Engineer: The target is the archaeal endoribonuclease Nob1, with this sequence: MIQIADASLFITGKRLEGSVVTVPSVVEELKDESARTTMELMDVRVEPPLQSLKKEVRLKAGVTRDSEELSGTDIDILAKALEYSRREETILVTDDFAIQNTAIQLGIRVMPAAQRKIKDVLLWQKQCIGCKRRFPEGDVCPVCGTQMKKVRKGKITSVKRLG

The starting minibinder is: NPRAEEYLYYAQYYEQLGLENGGYLTAEQYFLYQKYAYQYFREANPDLSEEEIFALFMDYKRQFIDELEEARERAAQQ

The two are predicted to dock like this:
Amino acid sequence: MIQIADASLFITGKRLEGSVVTVPSVVEELKDESARTTMELMDVRVEPPLQSLKKEVRLKAGVTRDSEELSGTDIDILAKALEYSRREETILVTDDFAIQNTAIQLGIRVMPAAQRKIKDVLLWQKQCIGCKRRFPEGDVCPVCGTQMKKVRKGKITSVKRLG
Amino acid sequence: NPRAEEYLYYAQYYEQLGLENGGYLTAEQYFLYQKYAYQYFREANPDLSEEEIFALFMDYKRQFIDELEEARERAAQQ
Repeated sequence: MIQIADASLFITGKRLEGSVVTVPSVVEELKDESARTTMELMDVRVEPPLQSLKKEVRLKAGVTRDSEELSGTDIDILAKALEYSRREETILVTDDFAIQNTAIQLGIRVMPAAQRKIKDVLLWQKQCIGCKRRFPEGDVCPVCGTQMKKVRKGKITSVKRLG
Repeated sequence: NPRAEEYLYYAQYYEQLGLENGGYLTAEQYFLYQKYAYQYFREANPDLSEEEIFALFMDYKRQFIDELEEARERAAQQ
């Protein structure tokens, strides 16, 4: 199953299990660092929509006058969902009513993010690969300047402190 | 400027990765691309304001997204 997700999911900090795809315009709208971190932790694919399917979405939305409520980003995500819905089992995960309404008209399965199984709260942080210090964010260690990698919070840190 | 050239090299590495892999990047790759591309413009243009640097970066990124869309369309035809 392919899950197509818009910004409304990533802003909540909730995670989906399995394959997740989004579009570049959704990434452009994310200003919040915690939402960007959520997207990285989910290993989301960023994949632009097909132009022909964007045109198809605009035509369908125009017929029903839903186009007045759809942004360009909404069109992009709907086009991506349409692409996958024709190839394999697909669900569009969004809390946006205008997107949900248009998706139903296109025959795309849709579900609110609140109704998807949520794995857990954000559990990741960054660790310097040189000095092993941990920070909530960043790509470069503020202490030694070495590159940092993402690591899991909690029990991993407790186990390493015994060494 | 060697530091600017290094950032450009890494940014172009991720551009090539996306173009060769059927027109997508993982979210981590996409954020790394944006980081290195932005740092390139910052290093290459030390006398510009942050707003001007961001505008250059956004125009550059828009061109990449257009190329990525073309690569996606080619991959979808196969």

Every structure and binding outcome discussed here comes from computational prediction, not measurement.

What does Y30R in the binder do?

Analyst: It is predicted to weaken binding greatly. The binder's Y30, in helix 2, rests against the target's V27 and V46 and hydrogen-bonds to its E28. With arginine, no reliable complex emerges. Arginine could in principle pair with that glutamate, but it is probably a poor substitute for an aromatic ring against the valines.

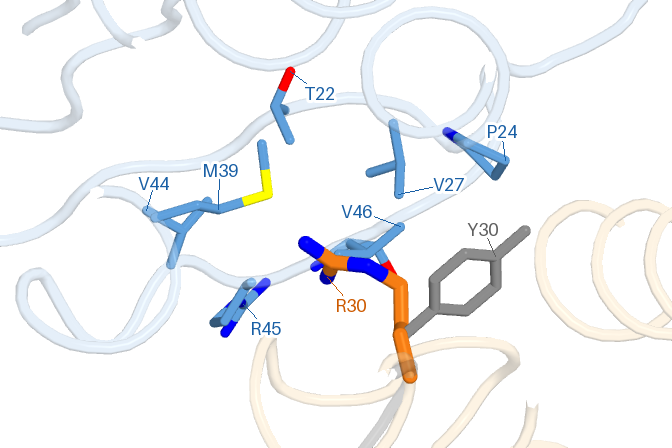
Y30R overlaid on the earlier design's pose near target P24, V27 and V46, with the old side chain gray, the new one orange and target residues blue. In every panel, a dashed line is a polar contact in that particular model; some don't hold up in repeat predictions, and the text doesn't count them.

Engineer: What about I65V with E73L, both in helix 3?

Analyst: Predicted affinity decreases sharply. I65 touches the target's P24, while E73 lies against target L50 and hydrogen-bonds to the backbone of Q51. Valine has less reach and leucine's side chain cannot hydrogen-bond, but the variant's placement is uncertain and either change could be responsible.

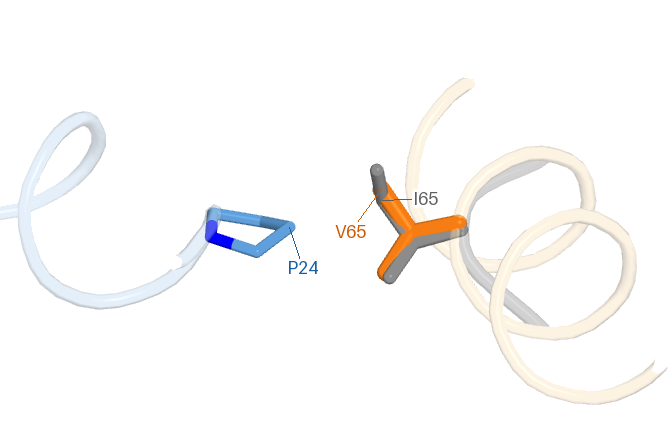
I65V beside target P24, overlaid on the earlier design's pose.

Engineer: And Q34M, in helix 2?

Analyst: The predicted effect is strongly negative. Q34 only grazes the target's V27 and E28, yet with methionine the binder has no dependable position. Such light contacts don't explain so large a loss.

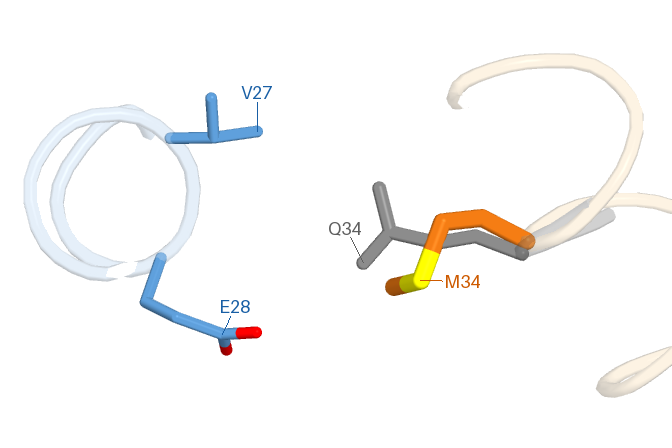
Q34M near target V27 and E28, superimposed on the earlier design's pose.

Engineer: How does Y24Q fare?

Analyst: It is predicted to impair binding severely. Y24 sits in the loop before helix 2 and lies against the target's R45 and E47. The glutamine variant yields no trustworthy complex, which suggests that those long side chains need a broad, flat ring to rest on.

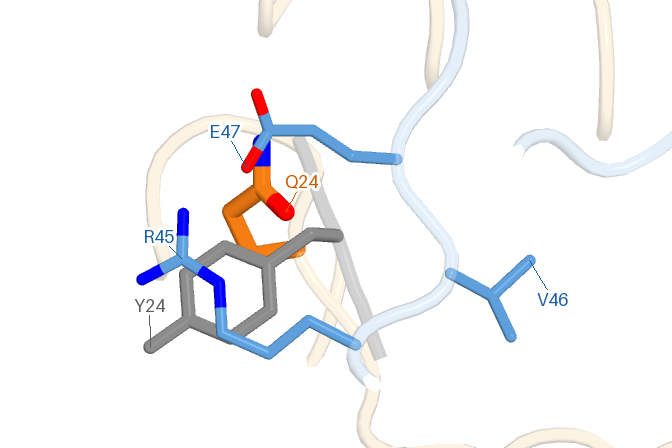
Y24Q with target R45, V46 and E47, overlaid on the earlier design's pose.

Engineer: Suppose G23H, L25T and F31D come together.

Analyst: Predicted affinity decreases. In the binder's loop, G23 brushes target E47 and P48, and L25 makes a backbone hydrogen bond with target V46. F31, in helix 2, covers the target's V27, R36, M39 and E40. The new arrangement is uncertain. Aspartate would put a negative charge beside E40 and remove hydrophobic cover, though the loop changes may also contribute.

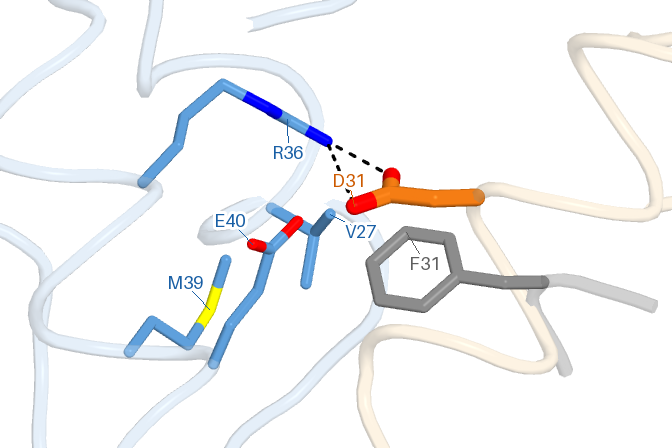
F31D among target V27, R36, M39 and E40.

Engineer: What happens with L25F alone?

Analyst: This change is predicted to diminish binding heavily, and the binder finds no clear placement. L25's bond to target V46 uses only backbone atoms, which phenylalanine also has, so the contact doesn't explain the loss. Perhaps leucine's shape helps hold the loop in position.

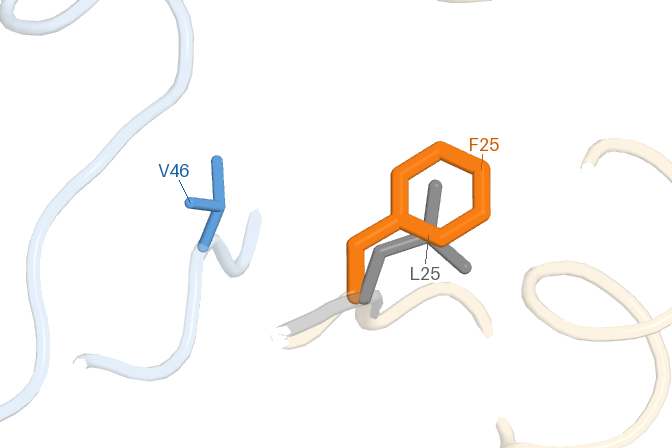
L25F beside target V46, superimposed on the earlier design's pose.

Engineer: How about Y24W, F31L and K61R?

Analyst: Predicted affinity is essentially unchanged, so the starting design remains the current lead. W24 meets the target's R45 and E47 as tyrosine did. L31 keeps target V27 and E40 but loses R36 and M39. In helix 3, R61 preserves lysine's salt bridge to target E28 and also lies against that residue, while the binder's Y30 gains contact with target P24. Gains and losses may be cancelling.

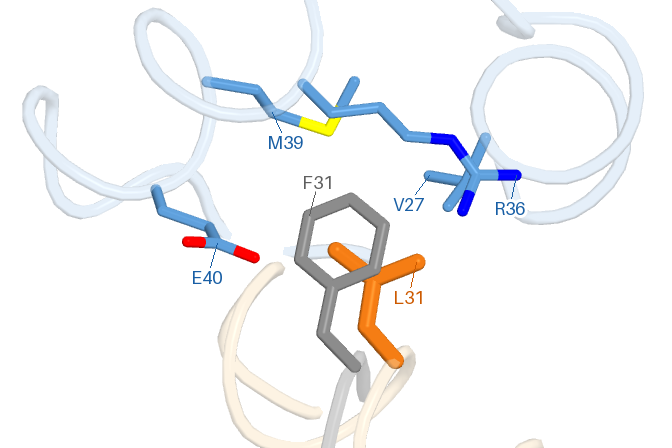
F31L with target V27, R36, M39 and E40.

Engineer: What about L25Y with Y30S?

Analyst: The predicted effect is negative and large, with no credible bound arrangement. Serine is too short to replace Y30's cover of target V27 and V46, and tyrosine puts another ring in the loop that bonds to V46. Changes at each position have already hurt alone, so both are suspects.

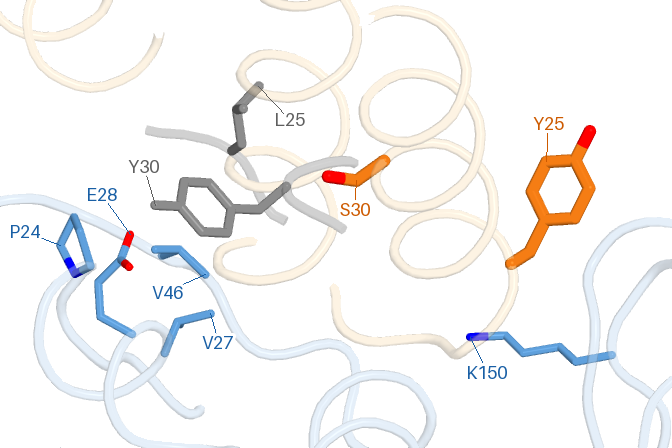
Y30S and L25Y near target P24, V27, E28 and V46, overlaid on the earlier design's pose.

Engineer: And E28D, at the binder's own position 28?

Analyst: It is predicted to weaken binding. This helix 2 glutamate only skims the target's E40, and the aspartate variant cannot be placed reliably. Aspartate keeps the negative charge and is less favorable in helices, which might matter, but the contact alone offers little explanation.

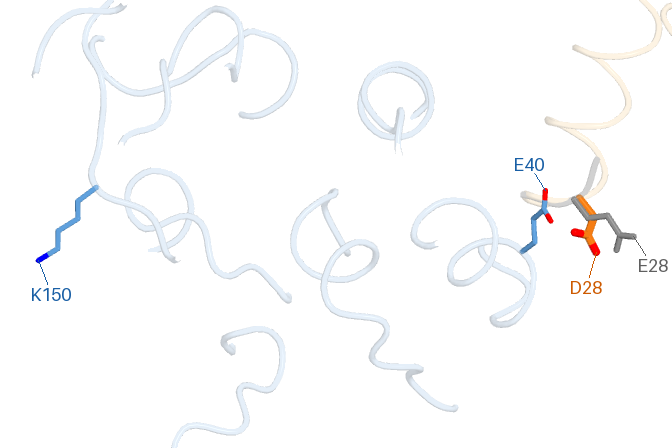
The binder's E28D with target E40 and K150.

Engineer: What does A76L do, near the end of helix 3?

Analyst: It is predicted to boost binding greatly, and this variant becomes the current lead. Alanine touched the target's L50, whereas leucine reaches E83 and R87 on a target helix, probably resting on the hydrocarbon portions of their side chains.

Its neighbors adjust too. The binder's E69 gains contact with target L50, and R72 hydrogen-bonds to target Y84 and no longer sits near the like-charged R87. E73 loses its hydrogen bond to the backbone of target Q51, so that bond seems dispensable here.

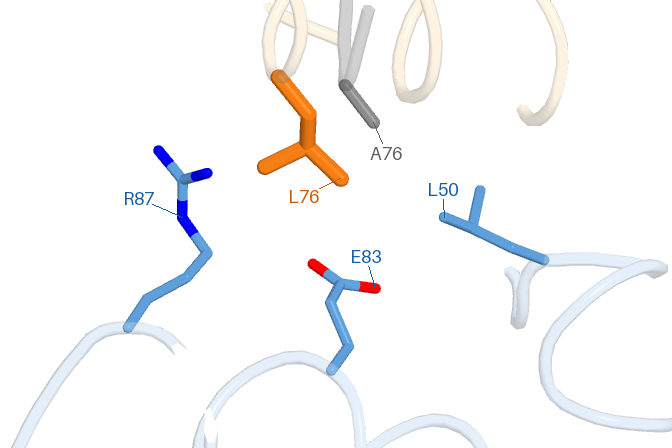
A76L with target L50, E83 and R87.

Engineer: On that background, what about Y24W, E28R and F31M?

Analyst: The combination is predicted to improve binding, and all three changes carry forward into the current lead. W24 keeps the ring contact with target R45 and E47. R28 now settles against the target's E40, plausibly helped by replacing a like charge with an opposite one. M31 retains target V27, R36 and E40 but loses M39. Elsewhere, the binder's Y30 picks up target P24, and R72 comes near the positive target R45. The charge reversal is an appealing explanation, but no variant isolates it.

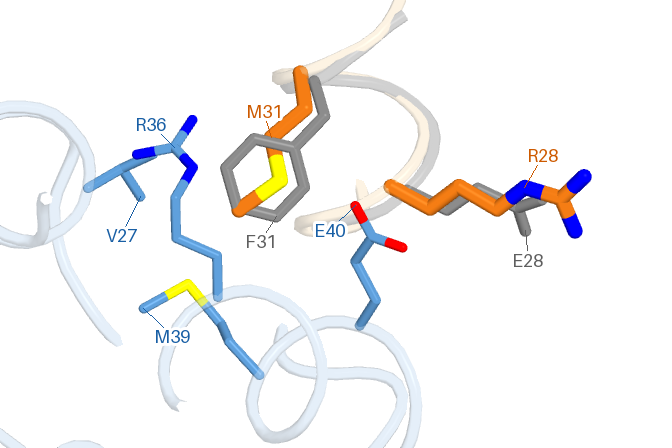
F31M and E28R with target V27, R36, M39 and E40.

Engineer: How do I65W and R72Y fare in helix 3?

Analyst: Predicted affinity decreases, despite several new contacts. W65 keeps the target's P24 and adds its E28. Y72 lies against target E47, P48, L50 and E83 and hydrogen-bonds to E47, K80 and E83. However, arginine's salt bridges to E47 and E83 disappear, along with its bond to Y84. The binder's L76 also loses target E83 and R87, and E69 loses L50. Those losses probably outweigh the gains, though the two changes can't be separated.

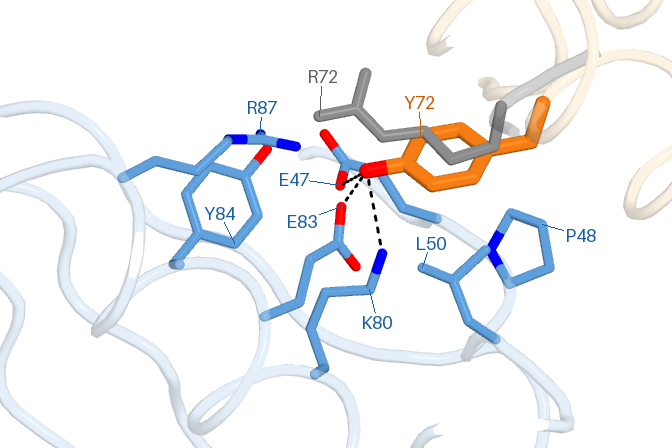
R72Y among target E47, P48, L50, K80, E83, Y84 and R87.

Engineer: What about L25I with L76N?

Analyst: The pair is predicted to impair binding. I25 keeps the backbone bond to target V46. N76 still touches target R87 and hydrogen-bonds to it and to E83, but the binder's R72 loses its bond to target Y84. Exposed hydrogen bonds compete with water and may be worth less than leucine's nonpolar contact. Isoleucine could also be at fault, given how sensitive position 25 appears.

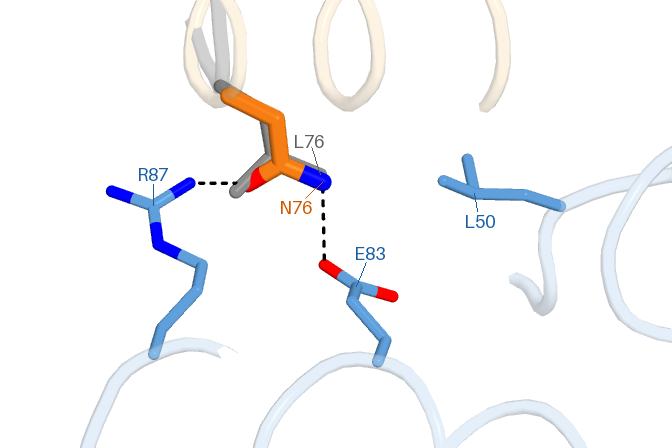
L76N with target L50, E83 and R87.

Engineer: And N21Q, M31I and M58K?

Analyst: The predicted effect is about neutral, and the current lead stays. Positions 21, in helix 1, and 58, in helix 3, make no lasting contact with the target before or after. I31 keeps target R36 and E40 while losing V27, suggesting some latitude among hydrophobic side chains there.

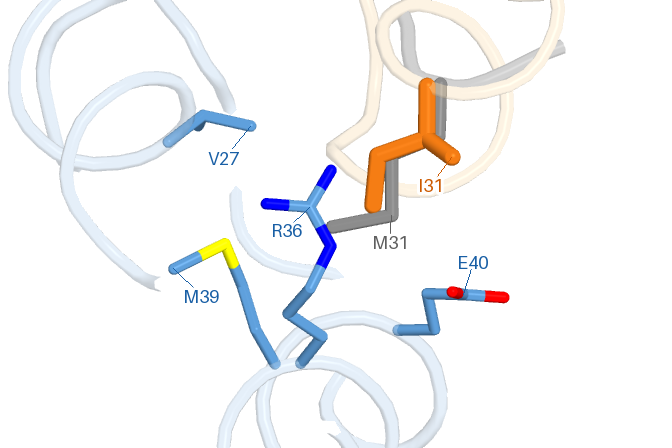
M31I with target V27, R36, M39 and E40.

Engineer: What comes of A27V, M31P and E69P?

Analyst: Together they are predicted to diminish binding drastically, leaving no convincing complex. A27, in helix 2, touches target M39 and makes a backbone hydrogen bond with V44. M31 covers target V27, R36 and E40. E69 lies along target P48, L50 and Q51 and bonds to Q51's backbone. Proline lacks the amide hydrogen that a helix relies on, so helices 2 and 3 may both distort. Valine could also crowd alanine's site.

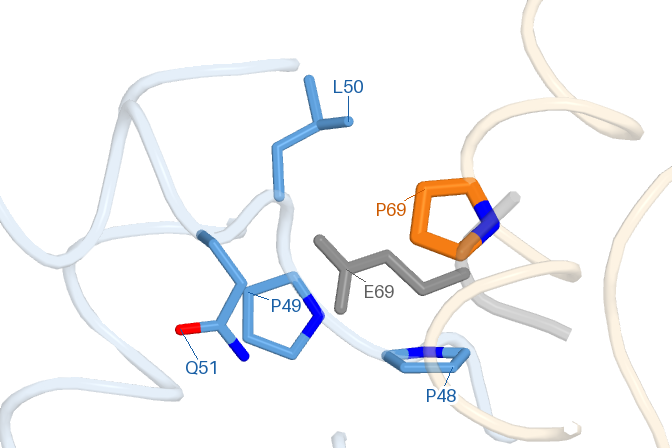
E69P beside target P48, P49, L50 and Q51.

Engineer: How about G23E with L25Y, in the loop?

Analyst: Predicted affinity decreases steeply, and the binder's position becomes uncertain. G23 lightly contacts the target's V46, E47 and P48, so glutamate could bring both bulk and repulsion near E47. Tyrosine again places a ring at the position whose backbone bonds to V46. Either might unsettle the loop.

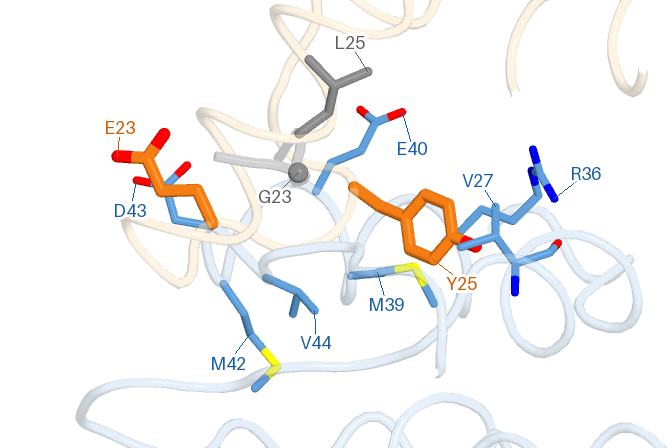
L25Y and G23E overlaid on the earlier design's pose, with target residues including V27, M39 and V44.

Engineer: What do Y36F and K61R do?

Analyst: They are predicted to strengthen binding, and both join the current lead. Position 36, in helix 2, has no persistent target contact with either ring. R61 keeps the salt bridge to target E28 and adds close contact with it. The binder's Y30 now also rests against that glutamate, and M31 reaches target M39. Arginine's broad charged end may fit better here, but K61R also appeared in a neutral variant, and Y36F could act through the binder's fold.

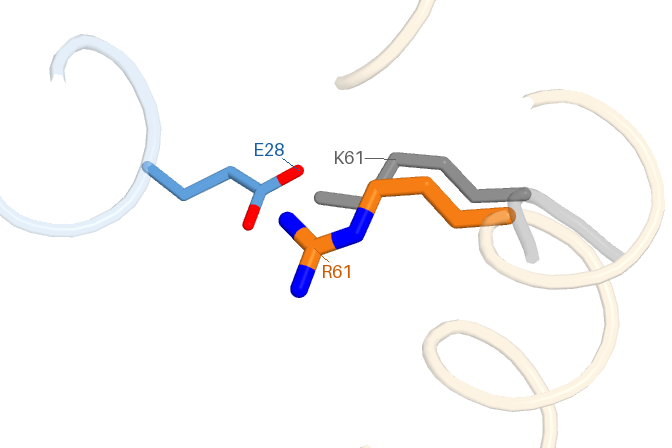
K61R beside target E28.

Engineer: And A27R?

Analyst: The predicted effect is severely negative, with no reliable placement for the binder. A27 sits against target M39, close enough for its backbone to bond with V44. A long, charged side chain probably cannot fit that tight, largely nonpolar spot without pushing the backbones apart.

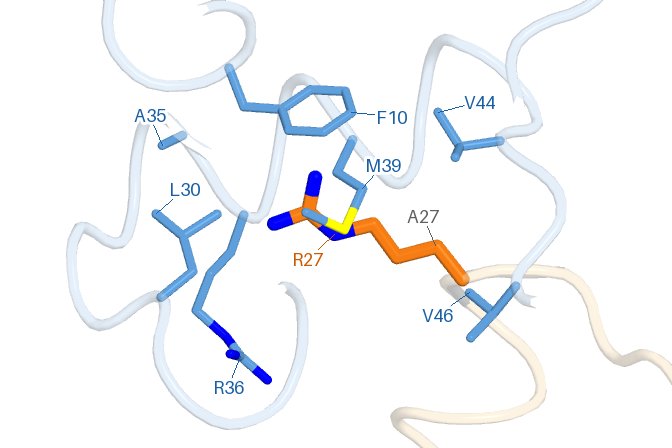
A27R superimposed on the earlier design's pose, among target residues including F10, L30, M39, V44 and V46.

Engineer: Which design comes out best overall?

Analyst: The one carrying Y24W, E28R, F31M, Y36F, K61R and A76L. Its modelled interface is confident, and it is predicted to bind far more strongly than the start. Its sequence is: NPRAEEYLYYAQYYEQLGLENGGWLTARQYMLYQKFAYQYFREANPDLSEEEIFALFMDYRRQFIDELEEARERALQQ

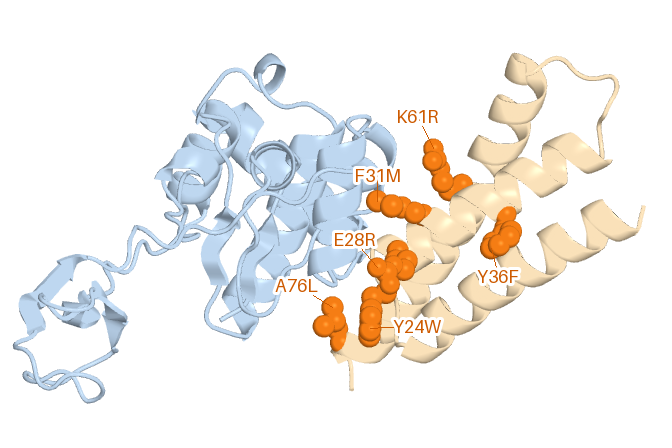
The final complex, with the target pale blue, the binder pale orange and side chains that differ from the start as orange spheres.

Engineer: So what does this target want from a binder?

Analyst: Along the target's V44 to E47 stretch, the predictions favor an aromatic ring at binder position 24, leucine at 25 and a small alanine at 27, with the latter two supplying backbone hydrogen bonds. In helix 2, they favor tyrosine at 30 against target V27 and V46, a hydrophobic residue such as methionine at 31, and keeping Q34.

Positive side chains appear to suit the target's glutamates: binder R28 by E40, R61 by E28, and R72 between E47 and E83. In helix 3, I65, L68, E69 and E73 cover the target's P24, P48 and L50, and leucine at 76, against E83 and R87, gives the clearest predicted gain from a single change.

The predictions disfavor rings at 25, bulk at 27, losing the ring at 24 or 30, and aspartate at 28. On the weaker evidence of combined changes, they also argue against prolines in the contacting helices, replacing G23, a negative charge at 31, and trading R72's salt bridges or L76's nonpolar contact for neutral hydrogen bonds.